User: The target is a lipocalin-like domain-containing protein: MKLRFLIVLSMLFFACNTDDEPVIADAALEGEWQLLNVVCYCSFEPDTDFSLTKINFDTDRSRVTVIHDGQYSFFREAGEHFYGGQGDRIGFSDDTVYRFEVEGSLLTLTLQDNPEIADDEVTFVFKR

The starting nanobody is: EVQLVESGGGLVQPGGSLTLSCAASGFAVSSFPMAWYRQAPGKKRELVAGIISFGIKIYMDSVKGRFTISRDNAKNSVYLQMNSLRAEDTAVYYCAAGDYGESEYDYWGQGTLVTVSS

Co-folded model of the target and the binder:
């Protein structure tokens, strides 16, 4: 029976098509996070309370809500923001793109510069 | 000179499909954020879909799952595939191109009318 030969050929074609990156790998972002720290080539007032900034991801709607209970607007302006995702990146309509990483209760969002501009990295470290 | 020319608008029945095209000249579509906006009569212009750095695509809630933005660098064009069209999708659709570091889009097309009606 030669039927197995045809099945193998079909699977090879499907395997090539399944290498596309998923649009959303962001399920780990879901829920509320509190800002812990901001890592940058910058300085902050000694008594800066990062914990007054919180964010909430609704990954089903691709929205993040930002709340600032203090005088500083870390990360983004207060309110709801639309985002798109691809791989380990999320981006906003103003062309701001972050690489995200979730490890346990920690979330890092690292600002992705234009490839032709170096040394402007900012990392927002969140916890839950 | 930078130009954006939309095409593909027209009259379509509810549940139908339509493809909008935006032909760019004077710049490469791969080098800037590109977006589709729409404006219905008496309403504010609103973002429909965007394609930004790293190829990230953004959609408003009401079109997510129905509309797809895409870019063809060889044709220097951006497309909006619109499926499962509804009456509330009736609007003038605009192609827009941004500049890196700007929060607003710098260049706009003239618009193409989409009417969804029985």
């Amino acid at each position: 029976m030669k039927l197995r030969f045809l099945i193998v050929l079909s699977m090879l074609f499907f395997a090539c098509n399944t290498d596309d990156e998923p649009v959303i790998a962001d399920a780990a972002l879901e829920g509320e996070w509190q800002l812990l720290n901001v890592v940058c080539y910058c300085s902050f007032e000694p008594d800066t309370d990062f914990s007054l900034t919180k964010i909430n991801f609704d990954t089903d709607r691709s929205r993040v809500t930002v709340i600032h209970d203090g005088q500083y607007s870390f990360f983004r302006e207060a309110g709801e923001h639309f985002y798109g995702g691809q791989g380990d990146r999320i981006g906003f309509s103003d062309d701001t793109v972050y690489r995200f990483e979730v490890e346990g209760s920690l979330l890092t969002l690292t600002l992705q510069d234009n490839p032709e501009i170096a040394d402007d990295e900012v990392t927002f470290v969140f916890k839950r | 000179e930078v130009q954006l020319v939309e095409s593909g608008g027209g009259l379509v029945q509810p549940g139908g499909s339509l493809t909008l095209s935006c032909a760019a000249s004077g710049f490469a579509v791969s080098s800037f954020p590109m977006a589709w906006y729409r404006q219905a009569p008496g309403k504010k212009r609103e973002l429909v879909a965007g394609i930004i750095s790293f190829g990230i695509k953004i959609y408003m809630d009401s079109v997510k799952g129905r509309f797809t933005i895409s870019r063809d660098n060889a044709k220097n064009s951006v497309y909006l595939q619109m499926n499962s069209l509804r009456a509330e999708d009736t609007a003038v659709y605009y192609c827009a191109a941004g500049d890196y570091g700007e929060s607003e889009y710098d260049y706009w097309g003239q618009g193409t009318l989409v009417t969804v009606s029985s």

Reply: Every structure and binding outcome discussed here is computed, not measured.

User: Numbering each chain sequentially, what happens when binder proline 33 goes to aspartate, tyrosine 59 to tryptophan and tyrosine 100 to leucine?

Reply: Predicted binding is far weaker, so the starting design remains the baseline. Pro33 in CDR1 and Tyr100 in CDR3 originally rest against target Asp95, while Tyr59 grazes target Phe82. The variant has no reliable pose; an aspartate beside Asp95 may be repelled.

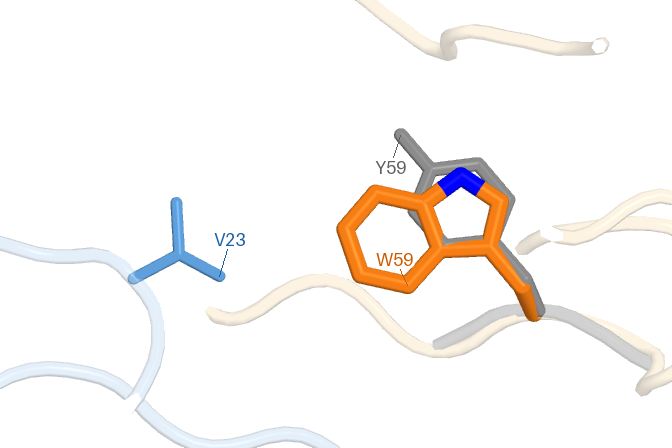
Tyrosine 59 to tryptophan is shown with target Val23, the old side chain gray, the new orange and the target blue. Throughout, dashed lines are the polar contacts of just the one model drawn; the text follows the consensus of the predictions, so the two can differ.

User: What about isoleucine 56 to tyrosine, isoleucine 58 to leucine and tyrosine 100 to lysine?

Reply: The calculation strongly disfavors this variant. In baseline CDR2, Ile56 lies on target Gly84, Gly91 and Val97, and Ile58 on target Tyr83, Phe92 and Ser93. The new contacts are uncertain, but a ring at 56 may fit poorly against those strands.

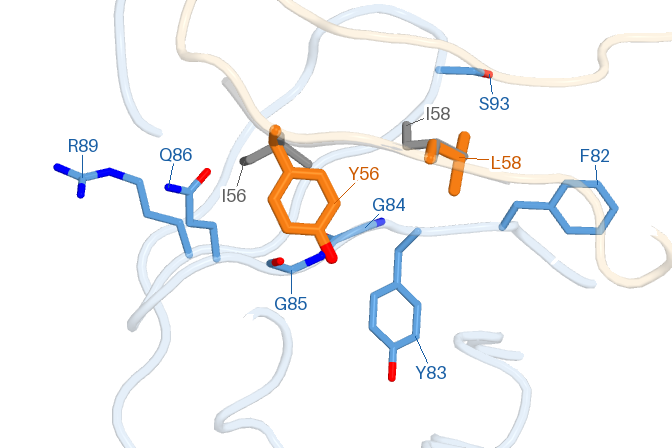
Isoleucine 56 to tyrosine and isoleucine 58 to leucine appear with target Tyr83 and Gly84.

User: And serine 53 to methionine, glycine 55 to alanine and tyrosine 100 to glutamate?

Reply: Predicted affinity decreases sharply, with no dependable pose. In CDR2, Ser53 normally hydrogen-bonds to target Asp95 through backbone and side chain, while Gly55 skims target Gln86. Methionine lacks the hydroxyl, and Glu100 could repel Asp95.

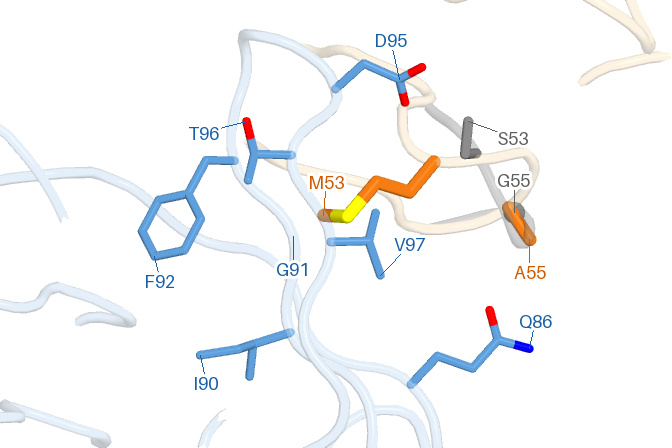
Serine 53 to methionine and glycine 55 to alanine appear with target Gln86 and Asp95.

User: How do proline 33 to tyrosine, tyrosine 100 to asparagine and serine 103 to lysine fare?

Reply: Together they are predicted to be very damaging. Two residues lying against target Asp95 change, along with Ser103, which brushes target Asp94. Tyrosine may crowd the space proline fills, though the variant cannot be placed confidently.

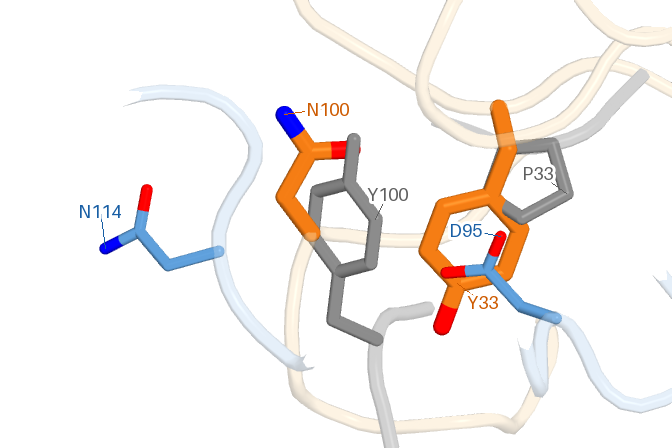
Proline 33 to tyrosine and tyrosine 100 to asparagine appear with target Asp95 and Asn114.

User: What about phenylalanine 54 to tyrosine, isoleucine 58 to leucine and tyrosine 100 to arginine?

Reply: Predicted binding is stronger, and this becomes the baseline. Tyr54 in CDR2 preserves the ring's packing against target Arg89, Val97 and Gln112. Leu58 keeps target Phe92 and Ser93 and trades Tyr83 for Phe82. Arg100 gives up target Asp95 and only grazes Asp94, while binder Tyr105 gains a hydrogen bond to the target's Ser93 backbone. Positive charge plausibly suits this acidic stretch, but no mutation can be credited alone.

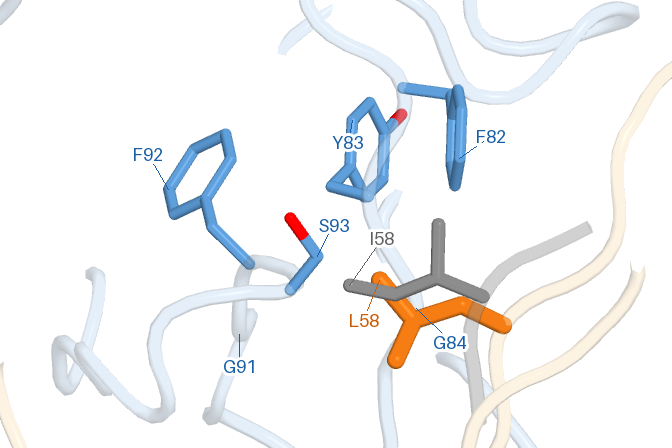
Isoleucine 58 to leucine appears with target Phe82, Phe92 and Ser93.

User: And isoleucine 52 to arginine, isoleucine 56 to phenylalanine and leucine 58 back to isoleucine?

Reply: This is heavily disfavored by the calculation, which finds no convincing pose. Ile52 in CDR2 ordinarily covers target Gly91 and Asp95, sharing Gly91 with Ile56. Since isoleucine at 58 fits the starting design, crowding at 52 and 56 seems the likelier cause.

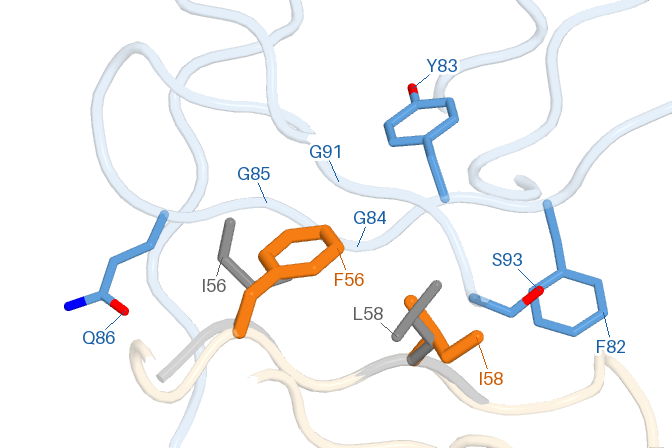
Isoleucine 56 to phenylalanine and leucine 58 to isoleucine appear with target Phe82 and Gly91.

User: What follows from lysine 57 to isoleucine, aspartate 99 to proline and glutamate 102 to alanine?

Reply: Predicted affinity decreases. Position 57 still skims target Gly84 and Gly85, and position 102 still brushes target Asp94. Pro99 settles more closely against Asp94, and binder Ile56 adds target Ile90, so the contacts do not explain the decline.

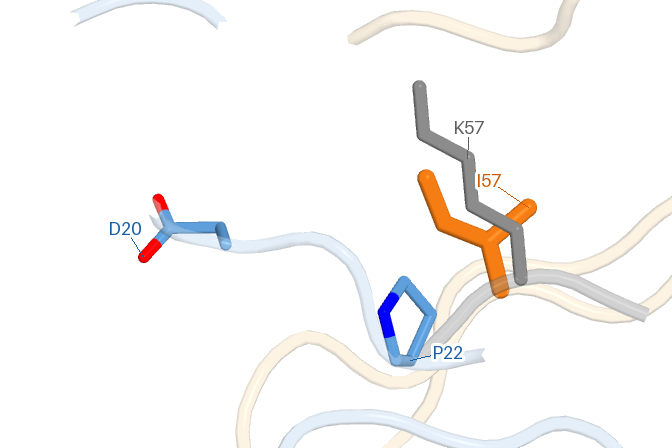
Lysine 57 to isoleucine appears with target Asp20 and Pro22.

User: What about tyrosine 54 to tryptophan, leucine 58 to glutamine and arginine 100 to asparagine?

Reply: Predicted binding is much weaker, and the pose is uncertain. Leu58 sits against target Phe82 and Phe92, where polar glutamine is probably a poor substitute. Asn100 also removes a positive charge near target Asp94.

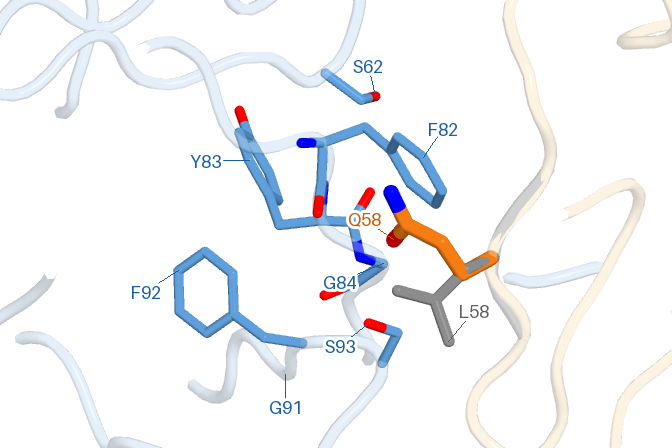
Leucine 58 to glutamine appears with target Phe82 and Phe92.

User: And serine 53 to arginine with isoleucine 56 to leucine?

Reply: The pair is predicted to be severely damaging, leaving no trustworthy pose. Arginine complements target Asp95 in charge but may be too long to replace serine's hydrogen bond. Leucine's different branching could also disturb the fit over the target's glycines and Val97.

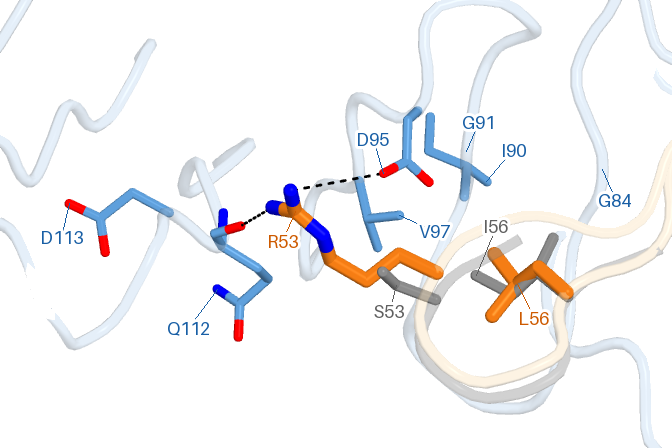
Serine 53 to arginine and isoleucine 56 to leucine appear with target Gly91, Asp95 and Val97.

User: How about proline 33 to alanine, tyrosine 59 to glutamate and tyrosine 105 to leucine?

Reply: Predicted affinity falls steeply. Alanine offers target Asp95 less surface than proline, leucine cannot reproduce Tyr105's hydrogen bond to target Ser93, and glutamate brings charge near target Phe82. Without a reliable pose, any of these could be responsible.

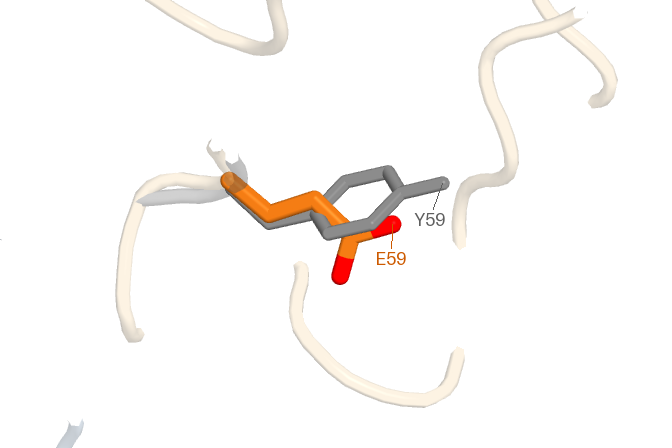
Tyrosine 59 to glutamate is overlaid on the baseline pose.

User: What of serine 53 to asparagine, isoleucine 56 to asparagine and arginine 100 to tyrosine?

Reply: The calculation strongly disfavors them and cannot place the binder with confidence. Tyr100 merely restores the starting residue. More likely, Asn53 distorts the hydrogen bonding to target Asp95, or Asn56 is too polar for the patch around target Val97.

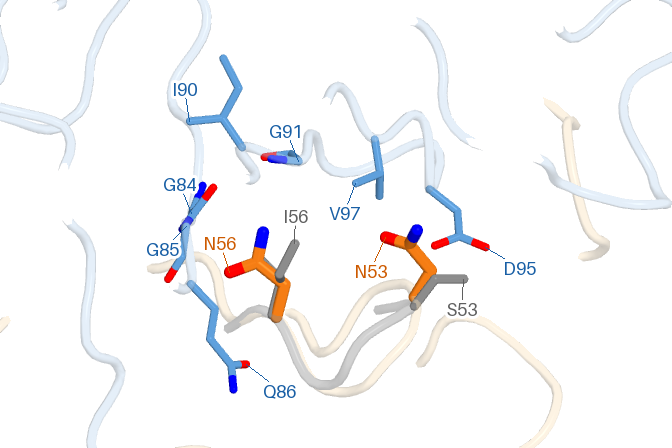
Serine 53 to asparagine and isoleucine 56 to asparagine appear with target Asp95 and Val97.

User: And isoleucine 52 to leucine, glycine 101 to histidine and glutamate 102 to histidine?

Reply: Predicted binding is weaker. Leu52 keeps target Gly91 but shifts from Asp95 to Phe92, and neither CDR3 histidine retains its predecessor's light contact with target Asp94. A looser hold on these aspartates may be the cost.

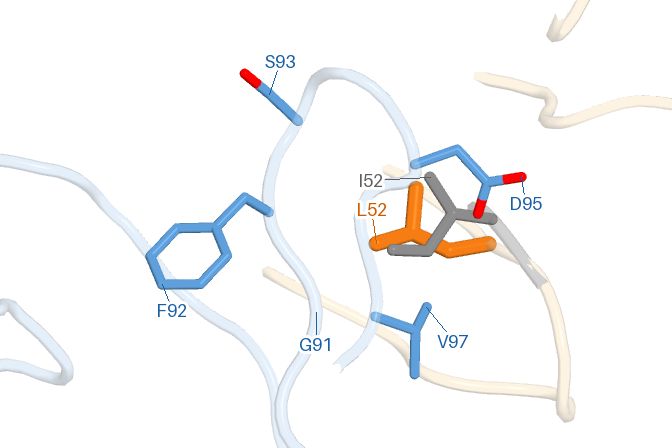
Isoleucine 52 to leucine appears with target Gly91, Phe92 and Asp95.

User: What about serine 53 to methionine, tyrosine 54 to asparagine and isoleucine 56 to tyrosine?

Reply: This variant is predicted to be highly damaging. It removes the hydroxyl that bonds to target Asp95 and the ring lying on target Arg89, Val97 and Gln112, while adding bulk over the target's glycines. No clear pose emerges to separate these effects.

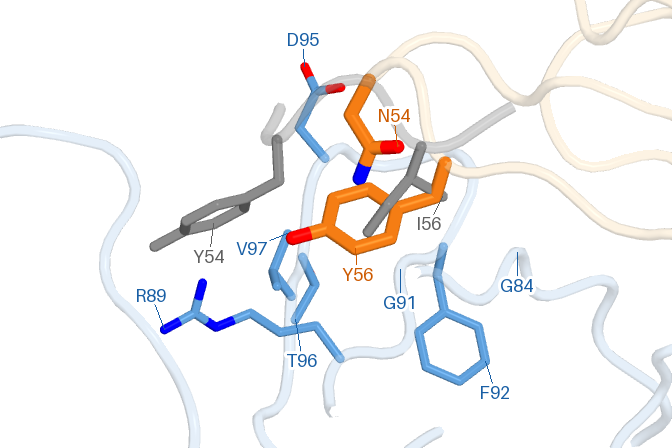
Tyrosine 54 to asparagine and isoleucine 56 to tyrosine appear with target Arg89, Gly91 and Val97.

User: How do tyrosine 54 to tryptophan, leucine 58 to tyrosine and arginine 100 to lysine compare?

Reply: Predicted affinity decreases. Trp54 keeps target Val97 and Gln112 but exchanges Arg89 for Pro115. Tyr58 loses target Phe82 and Phe92, retaining Ser93. Lys100 makes no lasting contact, and binder Tyr105 loses its hydrogen bond. The larger side chains may be unseating the binder.

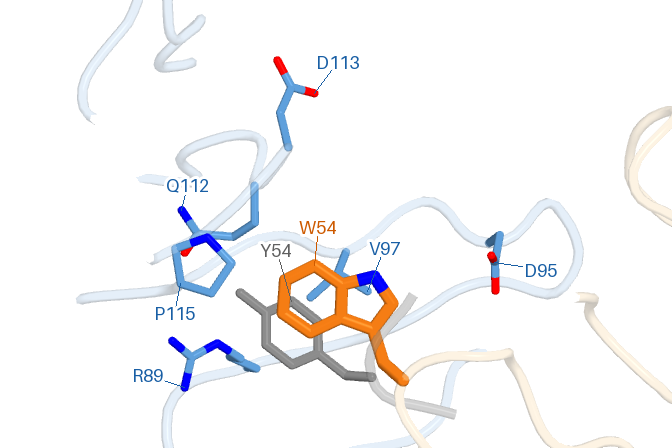
Tyrosine 54 to tryptophan appears with target Arg89, Gln112 and Pro115.

User: And alanine 28 to threonine, aspartate 99 to proline and glutamate 104 to aspartate?

Reply: The combination is predicted to be advantageous and becomes the baseline. Positions 28 and 104 make no steady target contact before or after. Pro99 presses against target Asp94, which Asp99 only grazes, and binder Glu102 now packs there too. Removing a negative charge may help, though Pro99 also occurs in the disfavored variant with Ile57 and Ala102, so the accompanying mutations matter.

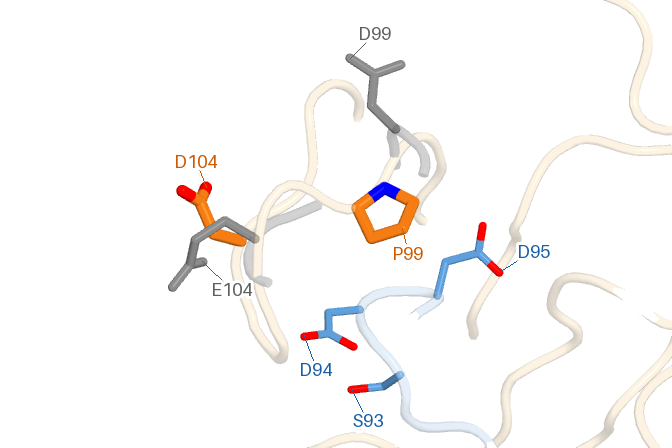
Aspartate 99 to proline and glutamate 104 to aspartate appear with target Ser93, Asp94 and Asp95.

User: What about isoleucine 52 to lysine with isoleucine 56 to phenylalanine?

Reply: Predicted binding is far weaker, with no credible pose. Baseline Ile52 covers target Gly91 and Asp95, and Ile56 covers target Gly84, Gly85 and Val97. Glycines leave the backbone exposed, and this surface seems to suit isoleucine better than a long charged chain or a ring.

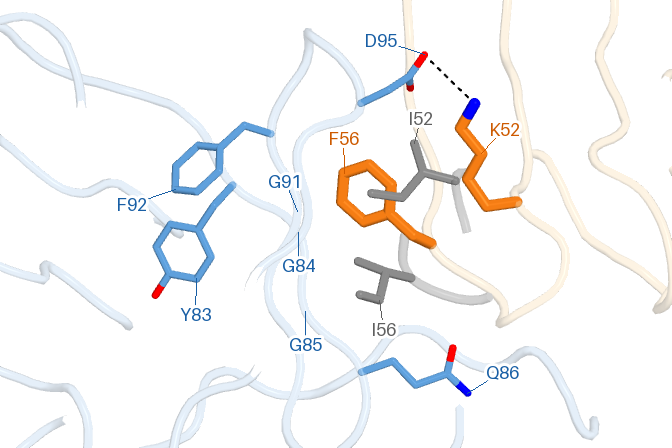
Isoleucine 52 to lysine and isoleucine 56 to phenylalanine appear with target Gly84, Gly91 and Asp95.

User: And leucine 58 to alanine with glutamate 102 to serine?

Reply: Predicted affinity drops greatly. In this baseline, Leu58 meets target Tyr83, Gly84 and Phe92. Glu102 forms a salt bridge with target Arg76, hydrogen-bonds to target His81 and, through its backbone, to target Ser93. Both shorter side chains probably lose reach, although their placement is uncertain.

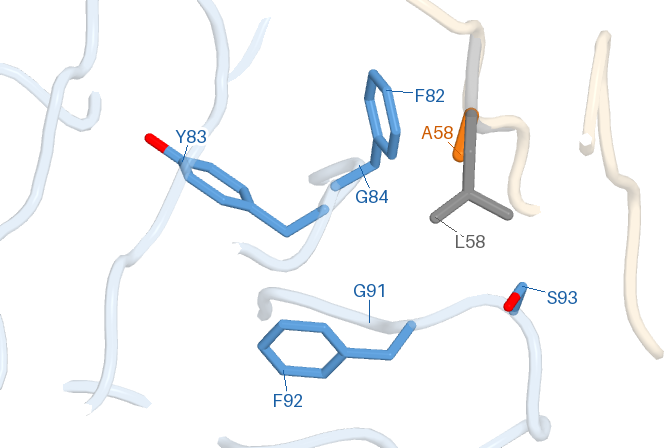
Leucine 58 to alanine appears with target Tyr83, Gly84 and Phe92.

User: What about glycine 55 to aspartate with proline 99 to histidine?

Reply: The calculation favors this pair, making it the baseline. Asp55 skims target Gln86 as glycine does, and His99 touches target Asp94 more lightly than proline. Elsewhere, binder Arg100 now rests on target Asp95, and binder Gly101 forms a backbone-to-backbone hydrogen bond with Asp94. Leu58 loses target Gly84, and Glu102 stops packing against Asp94. The gain may come indirectly, from CDR3 resettling.

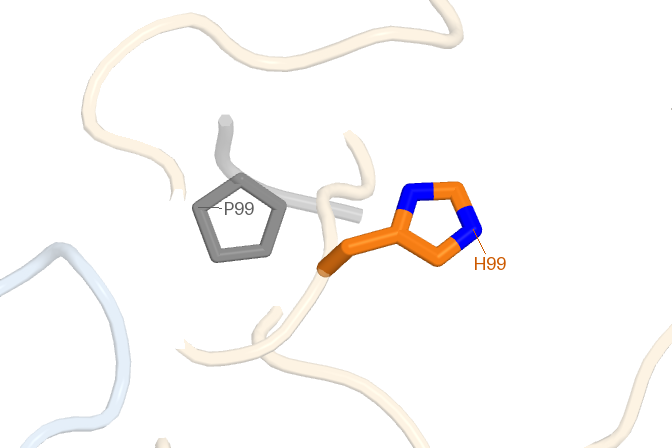
Proline 99 to histidine is shown with the earlier binder overlaid on the new pose.

User: Which design is best overall?

Reply: This last baseline, whose predicted binding is far stronger than the starting design's, with moderate confidence in the interface. It carries forward Thr28, Tyr54, Asp55, Leu58, His99, Arg100 and Asp104.

Its sequence is: EVQLVESGGGLVQPGGSLTLSCAASGFTVSSFPMAWYRQAPGKKRELVAGIISYDIKLYMDSVKGRFTISRDNAKNSVYLQMNSLRAEDTAVYYCAAGHRGESDYDYWGQGTLVTVSS

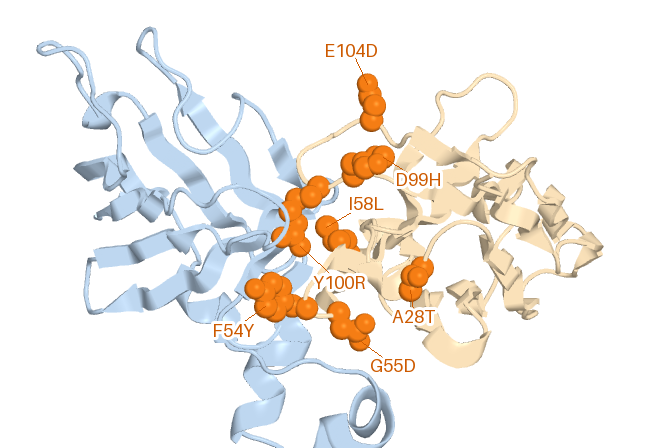
The final complex shows the target pale blue, the binder pale orange and the mutated side chains as orange spheres.

User: What does this target want from a binder?

Reply: The predictions favor a closely fitted CDR2: isoleucines at 52 and 56 over the strands around target Gly91, a small hydrogen-bonding Ser53 at target Asp95, an aromatic Tyr54 against target Arg89, Val97 and Gln112, and a medium-sized hydrophobic Leu58 against target Tyr83 and Phe92.

They also favor surrounding target Asp95, with compact Pro33 against it and positively charged Arg100 forming a salt bridge to it while hydrogen-bonding to the target's Asp113 backbone. Binder Gly101 and Tyr105 hold the backbone of target Asp94 and Ser93. In the unmutated framework, Asp61 pairs with target Arg61 and Arg63, and Lys64 hydrogen-bonds to target Ser62.

The predictions disfavor variants that replace binder Pro33, Ile52, Ser53 or Ile56, put tryptophan or asparagine at 54, or make 58 tiny, polar or aromatic. Every variant combines mutations, so these preferences for individual positions remain inferences.